Researcher: The surface this antibody Fv covers is a helical patch and a neighbouring loop on TAC, a phage tail assembly chaperone from the Terrabacteria group. Numbering is sequential along each chain.

The target is: MGKMGVTLELDRPRTLRYGMNALVKIEELTGKPISKLDLENISMKDLRTIVYGGLFHEDKSLTPEVVGNLIDEYSSMETVAEKLGKAMELAFGGGKSKRPAVKKNKEENGALTDS

The starting antibody is: VH: EVQLVESGAEVKKPGSSVKVSCKASGDTFSPSVISWVRQAPGQGLEWMGGIIPMFGSINYAQKFQGRVTITADESTSTAYMELSSLRSEDTAVYYCARENLMPALLVKTSKNGYVWGQGTTVTVSS VL: QSALTQPASVSGSLGQSVTISCTGSSSDIGDLKYVSWYQQHPGKAPNLMIYDTTRYSGVSNRFSGSKSGNTASLTISGLQAEDEADYYCSSRAIYSTWVFGGGTKLTVL

Predicted complex (target, then binder):
């Protein structure tokens, strides 16, 4: 499942996944479409917002602040950043999945298809 | 565009310490991984440790635990590695290396995120 | 100590293809670890060529990486004289431990 996301161990196992609703939530909170976020020089605030957006599909009661507290208590920013990078690469990177998947356009501008 | 500039070559006596600096140009120092890797003459690459300045996270290779100290100063975009109790087998080129915080995501598009310093030669001789 | 095994040397003729292997344990090459490939010319710092199976920005498509089981492979096609260098595989552990293979000297004949 190339778009299932990546497991992040917090208070319970949770799935980071970046579909359309995650992208909309991130854009709402950062004020920028994902293609305009400077991921190489990302702020801590934007990093937390992106993590929250990826968890939202599974638990709509979360807030960015609650996500920050979960990371502090159950994990670390190093672990979260590594897992976040993998989850976003699965969603945006255009790499082949193990499935004979429908061929996706490989776009540099960060546009996404949600499944 | 991001460059890592290391401090100059050093000649040291056994039992002393050396501190190597690694200054990053640009404004991507904080959300990066800065690692220290050495290479003895004619030998392979050996990781010593690294730091993530934004998180304050530091990890040391087991071999160097207790002899190496890695720090960073965000205000000057500079990382430091200090190796104590030097021996002749510590003679090597010491590299700093920068990786993006989310390397898998950025590797196709980033031209600045995976750079190495020029290396600092440290010679330990009596 | 290196937990990643590479051949000490490989050779190939101009225009041919060569593959360099990198074998480790499942804990070295498993799900959360990224195997990368570096090229190093004499007297120079290493350069990233492949991160996991993805080419670094600007690297020629003559270089490709693959990973299967506990083995990663770097394949260089259309060998050119400037490809003669040392090649290192590496993996990163969950504690940000960075492990390098012993290196492979590529000779272009």
């Amino acid at each position: 499942m190339g778009k299932m996301g990546v497991t992040l161990e917090l208070d319970r196992p949770r799935t980071l996944r970046y579909g359309m609703n995650a992208l909309v939530k991130i854009e709402e909170l950062t004020g920028k479409p994902i293609s305009k976020l400077d991921l190489e020089n990302i702020s801590m605030k934007d990093l937390r917002t992106i993590v929250y957006g990826g968890l939202f599909h599974e638990d709509k009661s979360l807030t960015p602040e609650v996500v920050g507290n979960l990371i502090d208590e159950y994990s670390s920013m190093e672990t979260v950043a590594e897992k976040l990078g993998k989850a976003m690469e699965l969603a945006f990177g255009g790499g082949k999945s193990k499935r004979p998947a429908v061929k996706k356009n490989k776009e540099e501008n960060g546009a996404l298809t949600d499944s | 565009e991001v460059q890592l500039v290391e401090s100059g070559a050093e000649v040291k006596k056994p039992g002393s310490s050396v501190k190597v600096s690694c200054k990053a140009s640009g404004d991507t120092f904080s959300p990066s991984v800065i690692s220290w890797v050495r290479q003895a003459p004619g030998q392979g690459l050996e990781w010593m440790g690294g730091i993530i300045p934004m998180f304050g996270s530091i990890n040391y290779a087991q071999k160097f635990q207790g002899r190496v100290t890695i720090t960073a100063d965000e205000s000057t975009s500079t990382a430091y590695m200090e190796l104590s109790s030097l021996r002749s087998e510590d003679t090597a080129v010491y590299y700093c290396a920068r990786e993006n915080l989310m390397p898998a995501l950025l590797v196709k598009t980033s031209k600045n995120g995976y750079v190495w310093g020029q290396g600092t030669t440290v010679t330990v001789s009596s | 100590q290196s937990a990643l095994t590479q051949p000490a040397s490989v050779s190939g003729s101009l225009g041919q293809s060569v593959t360099i292997s990198c074998t480790g344990s499942s804990s070295d090459i498993g799900d959360l670890k990224y195997v990368s490939w570096y090229q190093q010319h004499p007297g120079k710092a290493p350069n990233l060529m492949i991160y996991d199976t993805t080419r670094y920005s600007g690297v020629s498509n003559r270089f490709s990486g693959s990973k299967s089981g506990n083995t990663a492979s770097l394949t260089i096609s259309g060998l050119q004289a400037e490809d003669e260098a040392d090649y290192y595989c590496s993996s990163r552990a969950i504690y940000s431990t960075w492990v390098f293979g012993g290196g492979t000297k590529l000779t272009v004949l």

How do they meet?

Modeller: Heavy-chain M54, F55, M102 and L105 cover a largely hydrophobic area that includes target L39, M44, L47, L84 and M88. Target E40, N41 and K86 offer polar contacts around it. All structures and binding effects here are computed, not measured. Each step is compared with the template, the best design so far.

Researcher: What does heavy-chain P31N+N100S+M102F+A104E do?

Modeller: The modelled interface improves greatly, and this becomes the template. Heavy-chain N31 hydrogen-bonds to the backbone of target I42, where proline only rested against target N41. Heavy-chain F102 keeps methionine's contacts with target L39 and L84 and adds A81 and G85, small residues that plausibly leave room for a ring. Heavy-chain E104 also reaches target G85, while position 100 stays marginal. Elsewhere, heavy-chain R98 gains a salt bridge with target E40. No single substitution can take the credit.

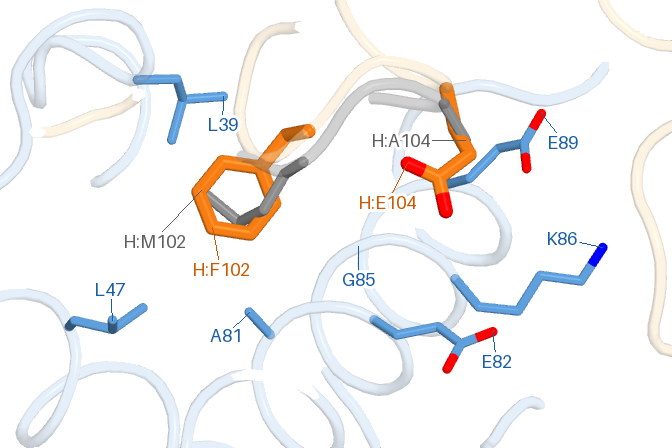
Heavy-chain M102F+A104E near target L39, A81, G85 and E89, with old side chains gray, new ones orange and target residues blue. In every panel, a dashed line is a polar contact in that particular model; a bond that most other predictions lack is treated as absent in the text.

Researcher: And heavy-chain G113A?

Modeller: It ranks higher and is carried forward. Glycine makes no lasting contact, and alanine only grazes target E40. The pose shifts, bringing heavy-chain F102 against target M88. Alanine restricts backbone freedom, so the benefit may come from shaping CDR-H3.

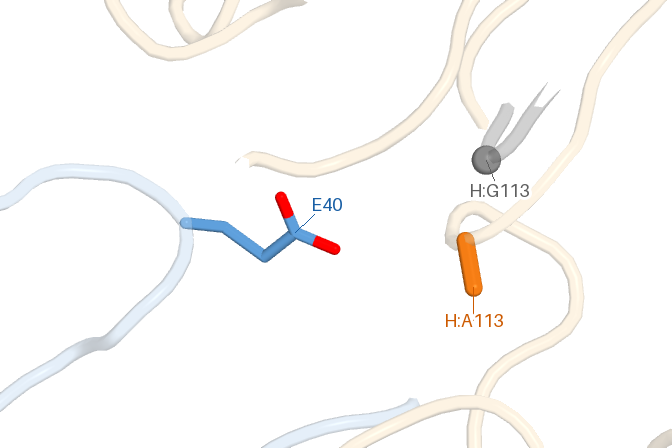
Heavy-chain G113A beside target E40.

Researcher: What about heavy-chain N31G+S100Y+L105F with light-chain Y95F?

Modeller: The calculation strongly disfavors it, so the template stays. In the template, heavy-chain N31 bonds to the target loop, heavy-chain L105 lies against target L39, M88 and E89, and light-chain Y95 covers target E78, A81 and E82. The variant cannot be placed reliably, so its contacts offer no explanation.

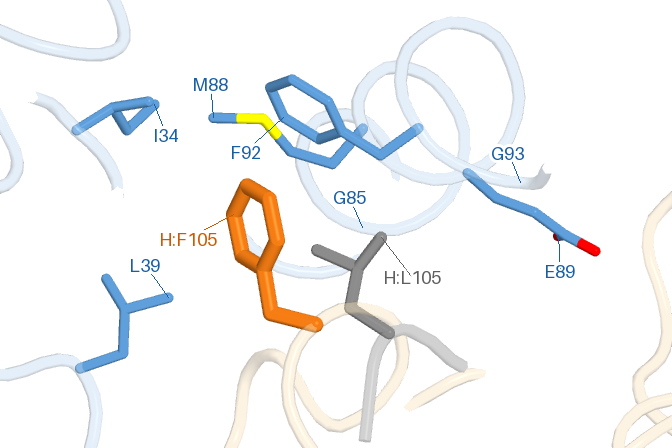
Heavy-chain L105F among target L39, M88, E89 and F92.

Researcher: How does heavy-chain E104Y+N112K with light-chain Y95N fare?

Modeller: It ranks lower and is dropped. Heavy-chain Y104 hydrogen-bonds to target E82 but lacks the bond that the template's glutamate makes to the backbone of target K86. Heavy-chain K112 engages target E40 more fully, whereas light-chain N95 gives up the tyrosine's packing and just brushes target E78. In the shifted pose, heavy-chain F102 also loses target G85 and M88. The losses appear to outweigh the gains.

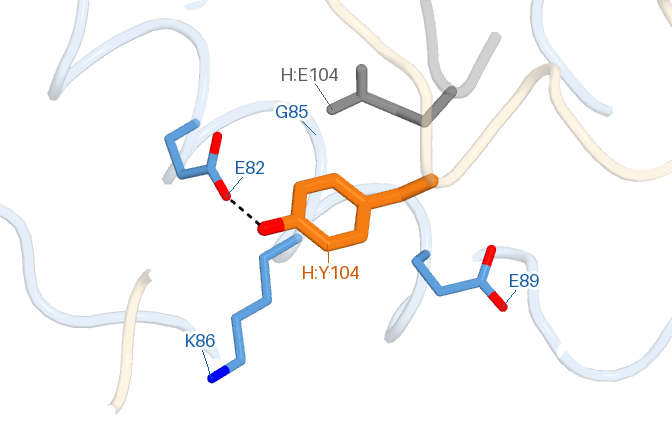
Heavy-chain E104Y near target E82, G85, K86 and E89.

Researcher: Next is heavy-chain M54S+P103F with light-chain I94S+Y95S.

Modeller: That is computed to be highly unfavorable. The serines remove bulk that meets target S43 and M44 at heavy-chain 54, and the target helix at light-chain 95. The other two positions had little or no contact. Lost packing is a plausible cause, but there is no trustworthy pose to confirm it.

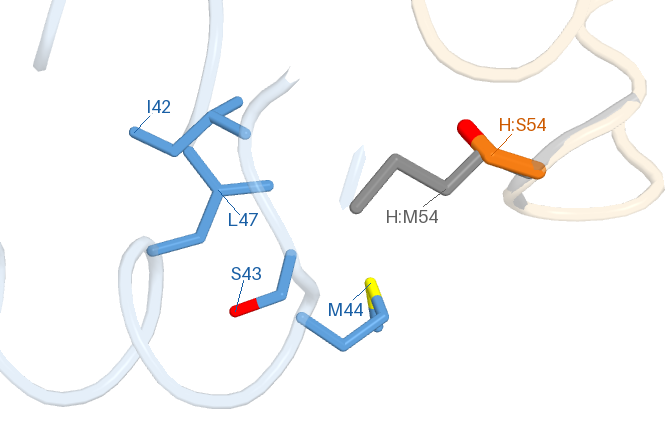
Heavy-chain M54S laid onto the template's pose, near target S43, M44 and L47.

Researcher: And heavy-chain M54G+E104F+T109S with light-chain Y95S?

Modeller: It ranks far lower. Heavy-chain T109 had no stable contact, but the other three substitutions all replace interface side chains. The variant's placement is too uncertain to say which matters most.

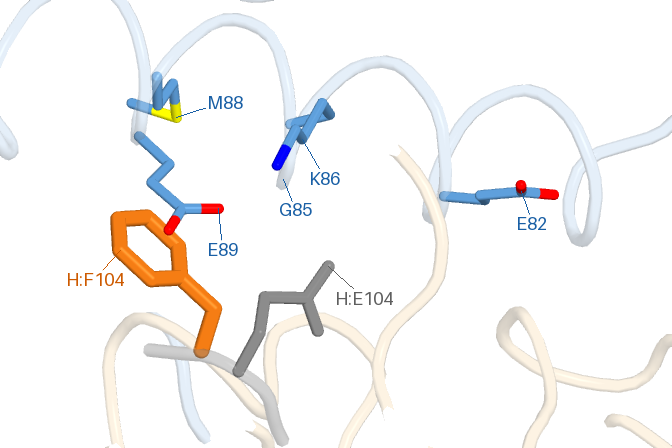
Heavy-chain E104F near target G85, K86, M88 and E89.

Researcher: What happens with heavy-chain D27E+N31I+L105I+S110N?

Modeller: The modelled interface deteriorates sharply. In CDR-H1, E27 loses aspartate's hydrogen bond to target N41, and I31 has no polar side chain to bond with the backbone of target I42. The pose shifts, heavy-chain I105 misses target E89, and heavy-chain E104 loses its bond to target K86. Heavy-chain 110 remains peripheral. The missing hydrogen bonds may together explain the drop.

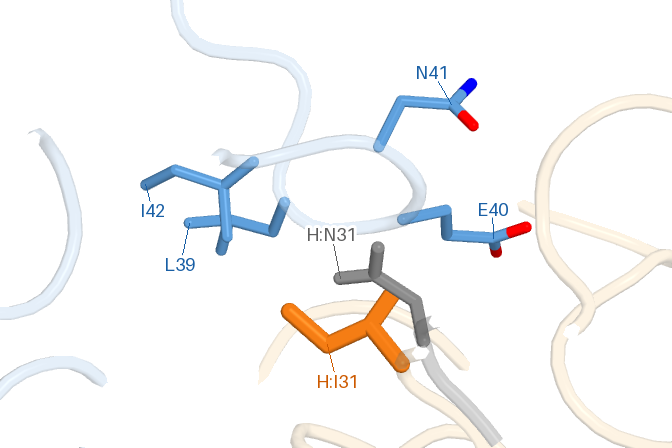
Heavy-chain N31I beside target E40, N41 and I42.

Researcher: What about heavy-chain M54Y alone?

Modeller: It is disfavored by the calculation. Tyrosine still lies against target S43 and M44, and even adds hydrogen bonds to the backbone of target I42 and M44. But the antibody shifts, costing heavy-chain N31 its packing with target I42, heavy-chain S57 its bond to target E78, and heavy-chain F102 its contact with target M88. The rigid ring seems to fit only at the expense of other positions.

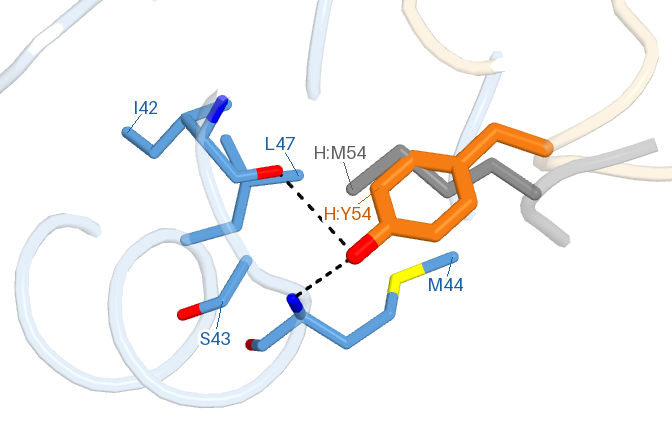
Heavy-chain M54Y near target I42, S43 and M44.

Researcher: And heavy-chain F55L+E104F+S110N?

Modeller: This step ranks much lower. At heavy-chain 55, leucine no longer reaches target L47 and A81, suggesting that it underfills the hydrophobic site. Heavy-chain F104 lacks the bond to target K86, and heavy-chain L105 loses target E89 as the pose moves. A new hydrogen bond from heavy-chain N110 to target E40 apparently cannot compensate.

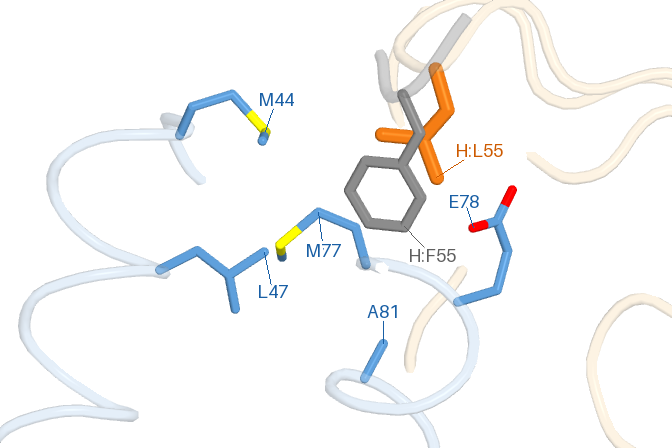
Heavy-chain F55L among target M44, L47, M77, E78 and A81.

Researcher: What does heavy-chain M54S do by itself?

Modeller: The modelled interface deteriorates. Methionine rests against target S43 and M44, whereas serine scarcely reaches M44, and the antibody adopts a different pose. Taken with the tyrosine result, this suggests that the site suits a long, flexible, nonpolar side chain.

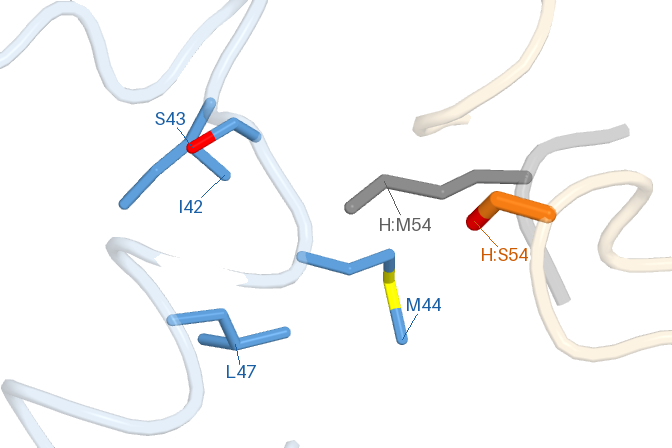
Heavy-chain M54S near target I42, S43, M44 and L47.

Researcher: And heavy-chain E104F by itself?

Modeller: It is computed to be unfavorable. The ring meets target E89 and G93 but gives up target G85 and the bond to the K86 backbone. With the pose shifted, heavy-chain F102 and L105 and light-chain Y34 also lose contacts along that helix. Glutamate may help hold the antibody in register.

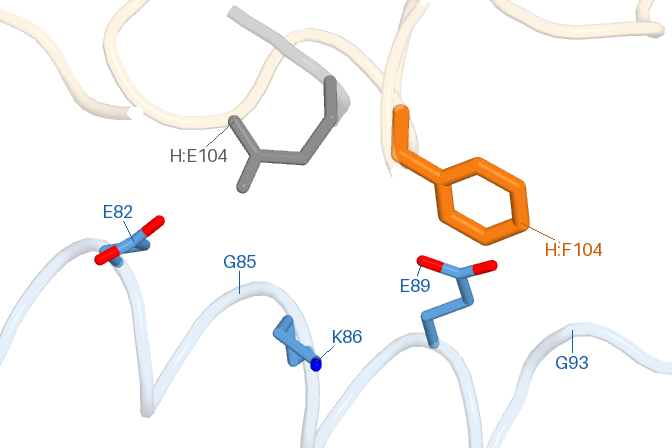
Heavy-chain E104F near target G85, K86, E89 and G93.

Researcher: How about heavy-chain E104D?

Modeller: It also ranks lower. Aspartate keeps the charge but is one carbon shorter, and it only skims target G85, K86 and E89, without the hydrogen bond. The pose shifts, and heavy-chain F102 loses target L47 and M88. Both reach and polarity appear to matter here.

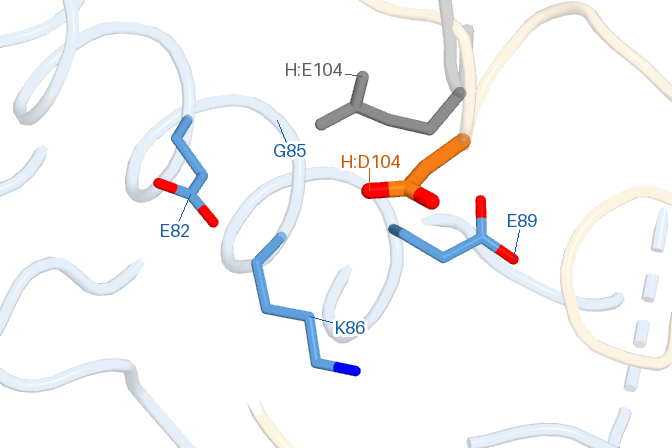
Heavy-chain E104D near target G85, K86 and E89.

Researcher: What comes of heavy-chain R98H with light-chain L32W+I94S?

Modeller: It is favored by the calculation and becomes the template. The substituted residues' own contacts do not explain why: heavy-chain H98 loses the salt bridge to target E40, light-chain W32 loses leucine's faint contact with target K86, and light-chain 94 stays marginal. The benefit may be indirect, since the pose shifts and heavy-chain I52 settles against target E78, while heavy-chain N59 and N112 gain hydrogen bonds to target E78 and E40, respectively.

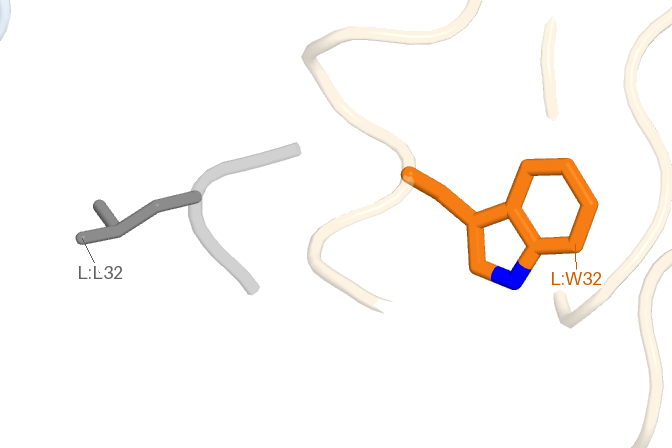
Light-chain L32W, with the old binder laid onto the new pose and no target residue near enough to draw.

Researcher: Next is heavy-chain D27F+F102L+E104D with light-chain Y95F.

Modeller: The modelled interface deteriorates greatly. Heavy-chain F102 spans target L47, A81, L84, G85 and M88, but leucine retains only L84. Heavy-chain D104 loses the backbone bond and puts its negative charge near target E89, probably a repulsion. Light-chain F95 loses target A81. Heavy-chain 27 stays marginal, and although its neighbour T28 gains hydrogen bonds to target N41, they do not rescue the combination.

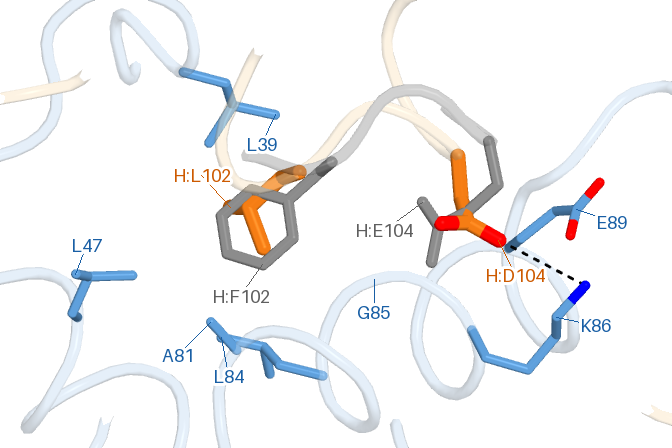
Heavy-chain F102L+E104D among target L47, A81, L84, G85, K86 and E89.

Researcher: And heavy-chain M54S+S57T with light-chain Y95S?

Modeller: It is strongly disfavored by the calculation. Heavy-chain S54 lets go of target S43, M44 and L47, and heavy-chain T57 touches target E78 without serine's hydrogen bond. Light-chain S95 hardly reaches the helix that tyrosine covers, and its backbone bond to target E82 is gone. Shrinking two large side chains probably leaves too much surface uncovered.

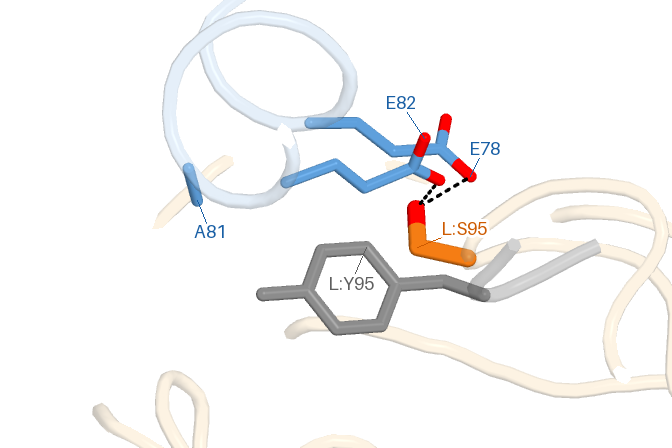
Light-chain Y95S beside target E78, A81 and E82.

Researcher: Which design ranks highest overall?

Modeller: The one carrying heavy-chain P31N+R98H+N100S+M102F+A104E+G113A and light-chain L32W+I94S. It ranks far higher than the start, and its interface is predicted with confidence.

Its sequence is: VH: EVQLVESGAEVKKPGSSVKVSCKASGDTFSNSVISWVRQAPGQGLEWMGGIIPMFGSINYAQKFQGRVTITADESTSTAYMELSSLRSEDTAVYYCAHESLFPELLVKTSKNAYVWGQGTTVTVSS VL: QSALTQPASVSGSLGQSVTISCTGSSSDIGDWKYVSWYQQHPGKAPNLMIYDTTRYSGVSNRFSGSKSGNTASLTISGLQAEDEADYYCSSRASYSTWVFGGGTKLTVL

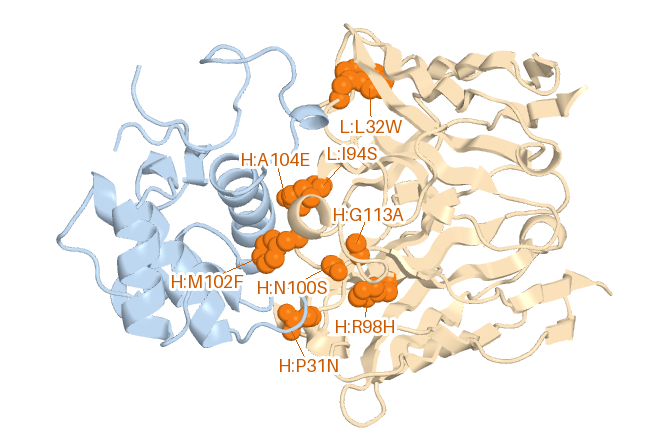
The whole final complex, with the target pale blue, the binder pale orange and side chains that differ from the start as orange spheres.

Researcher: What does this target want from a binder?

Modeller: The predictions favor a hydrophobic centre with aromatic rings: heavy-chain F55 against target M44, L47 and M77, heavy-chain F102 over target A81, L84, G85 and M88, and light-chain Y95 along target E78 to E82. Flexible heavy-chain M54 and aliphatic L105 complete the cover.

Around that centre, they favor polar side chains with the reach to hydrogen-bond. Heavy-chain N31 and E104 meet the target backbone at I42 and K86, heavy-chain S57 and N59 meet target E78, and heavy-chain S110 and N112 meet target E40. Alanine is preferred to glycine at heavy-chain 113.

The clearest things to avoid are serine or tyrosine at heavy-chain 54 and aspartate or phenylalanine at heavy-chain 104, since each ranks lower alone. Shrinking the central aromatics or replacing heavy-chain N31 also looks unfavorable in the predictions, though that evidence comes only from combined substitutions.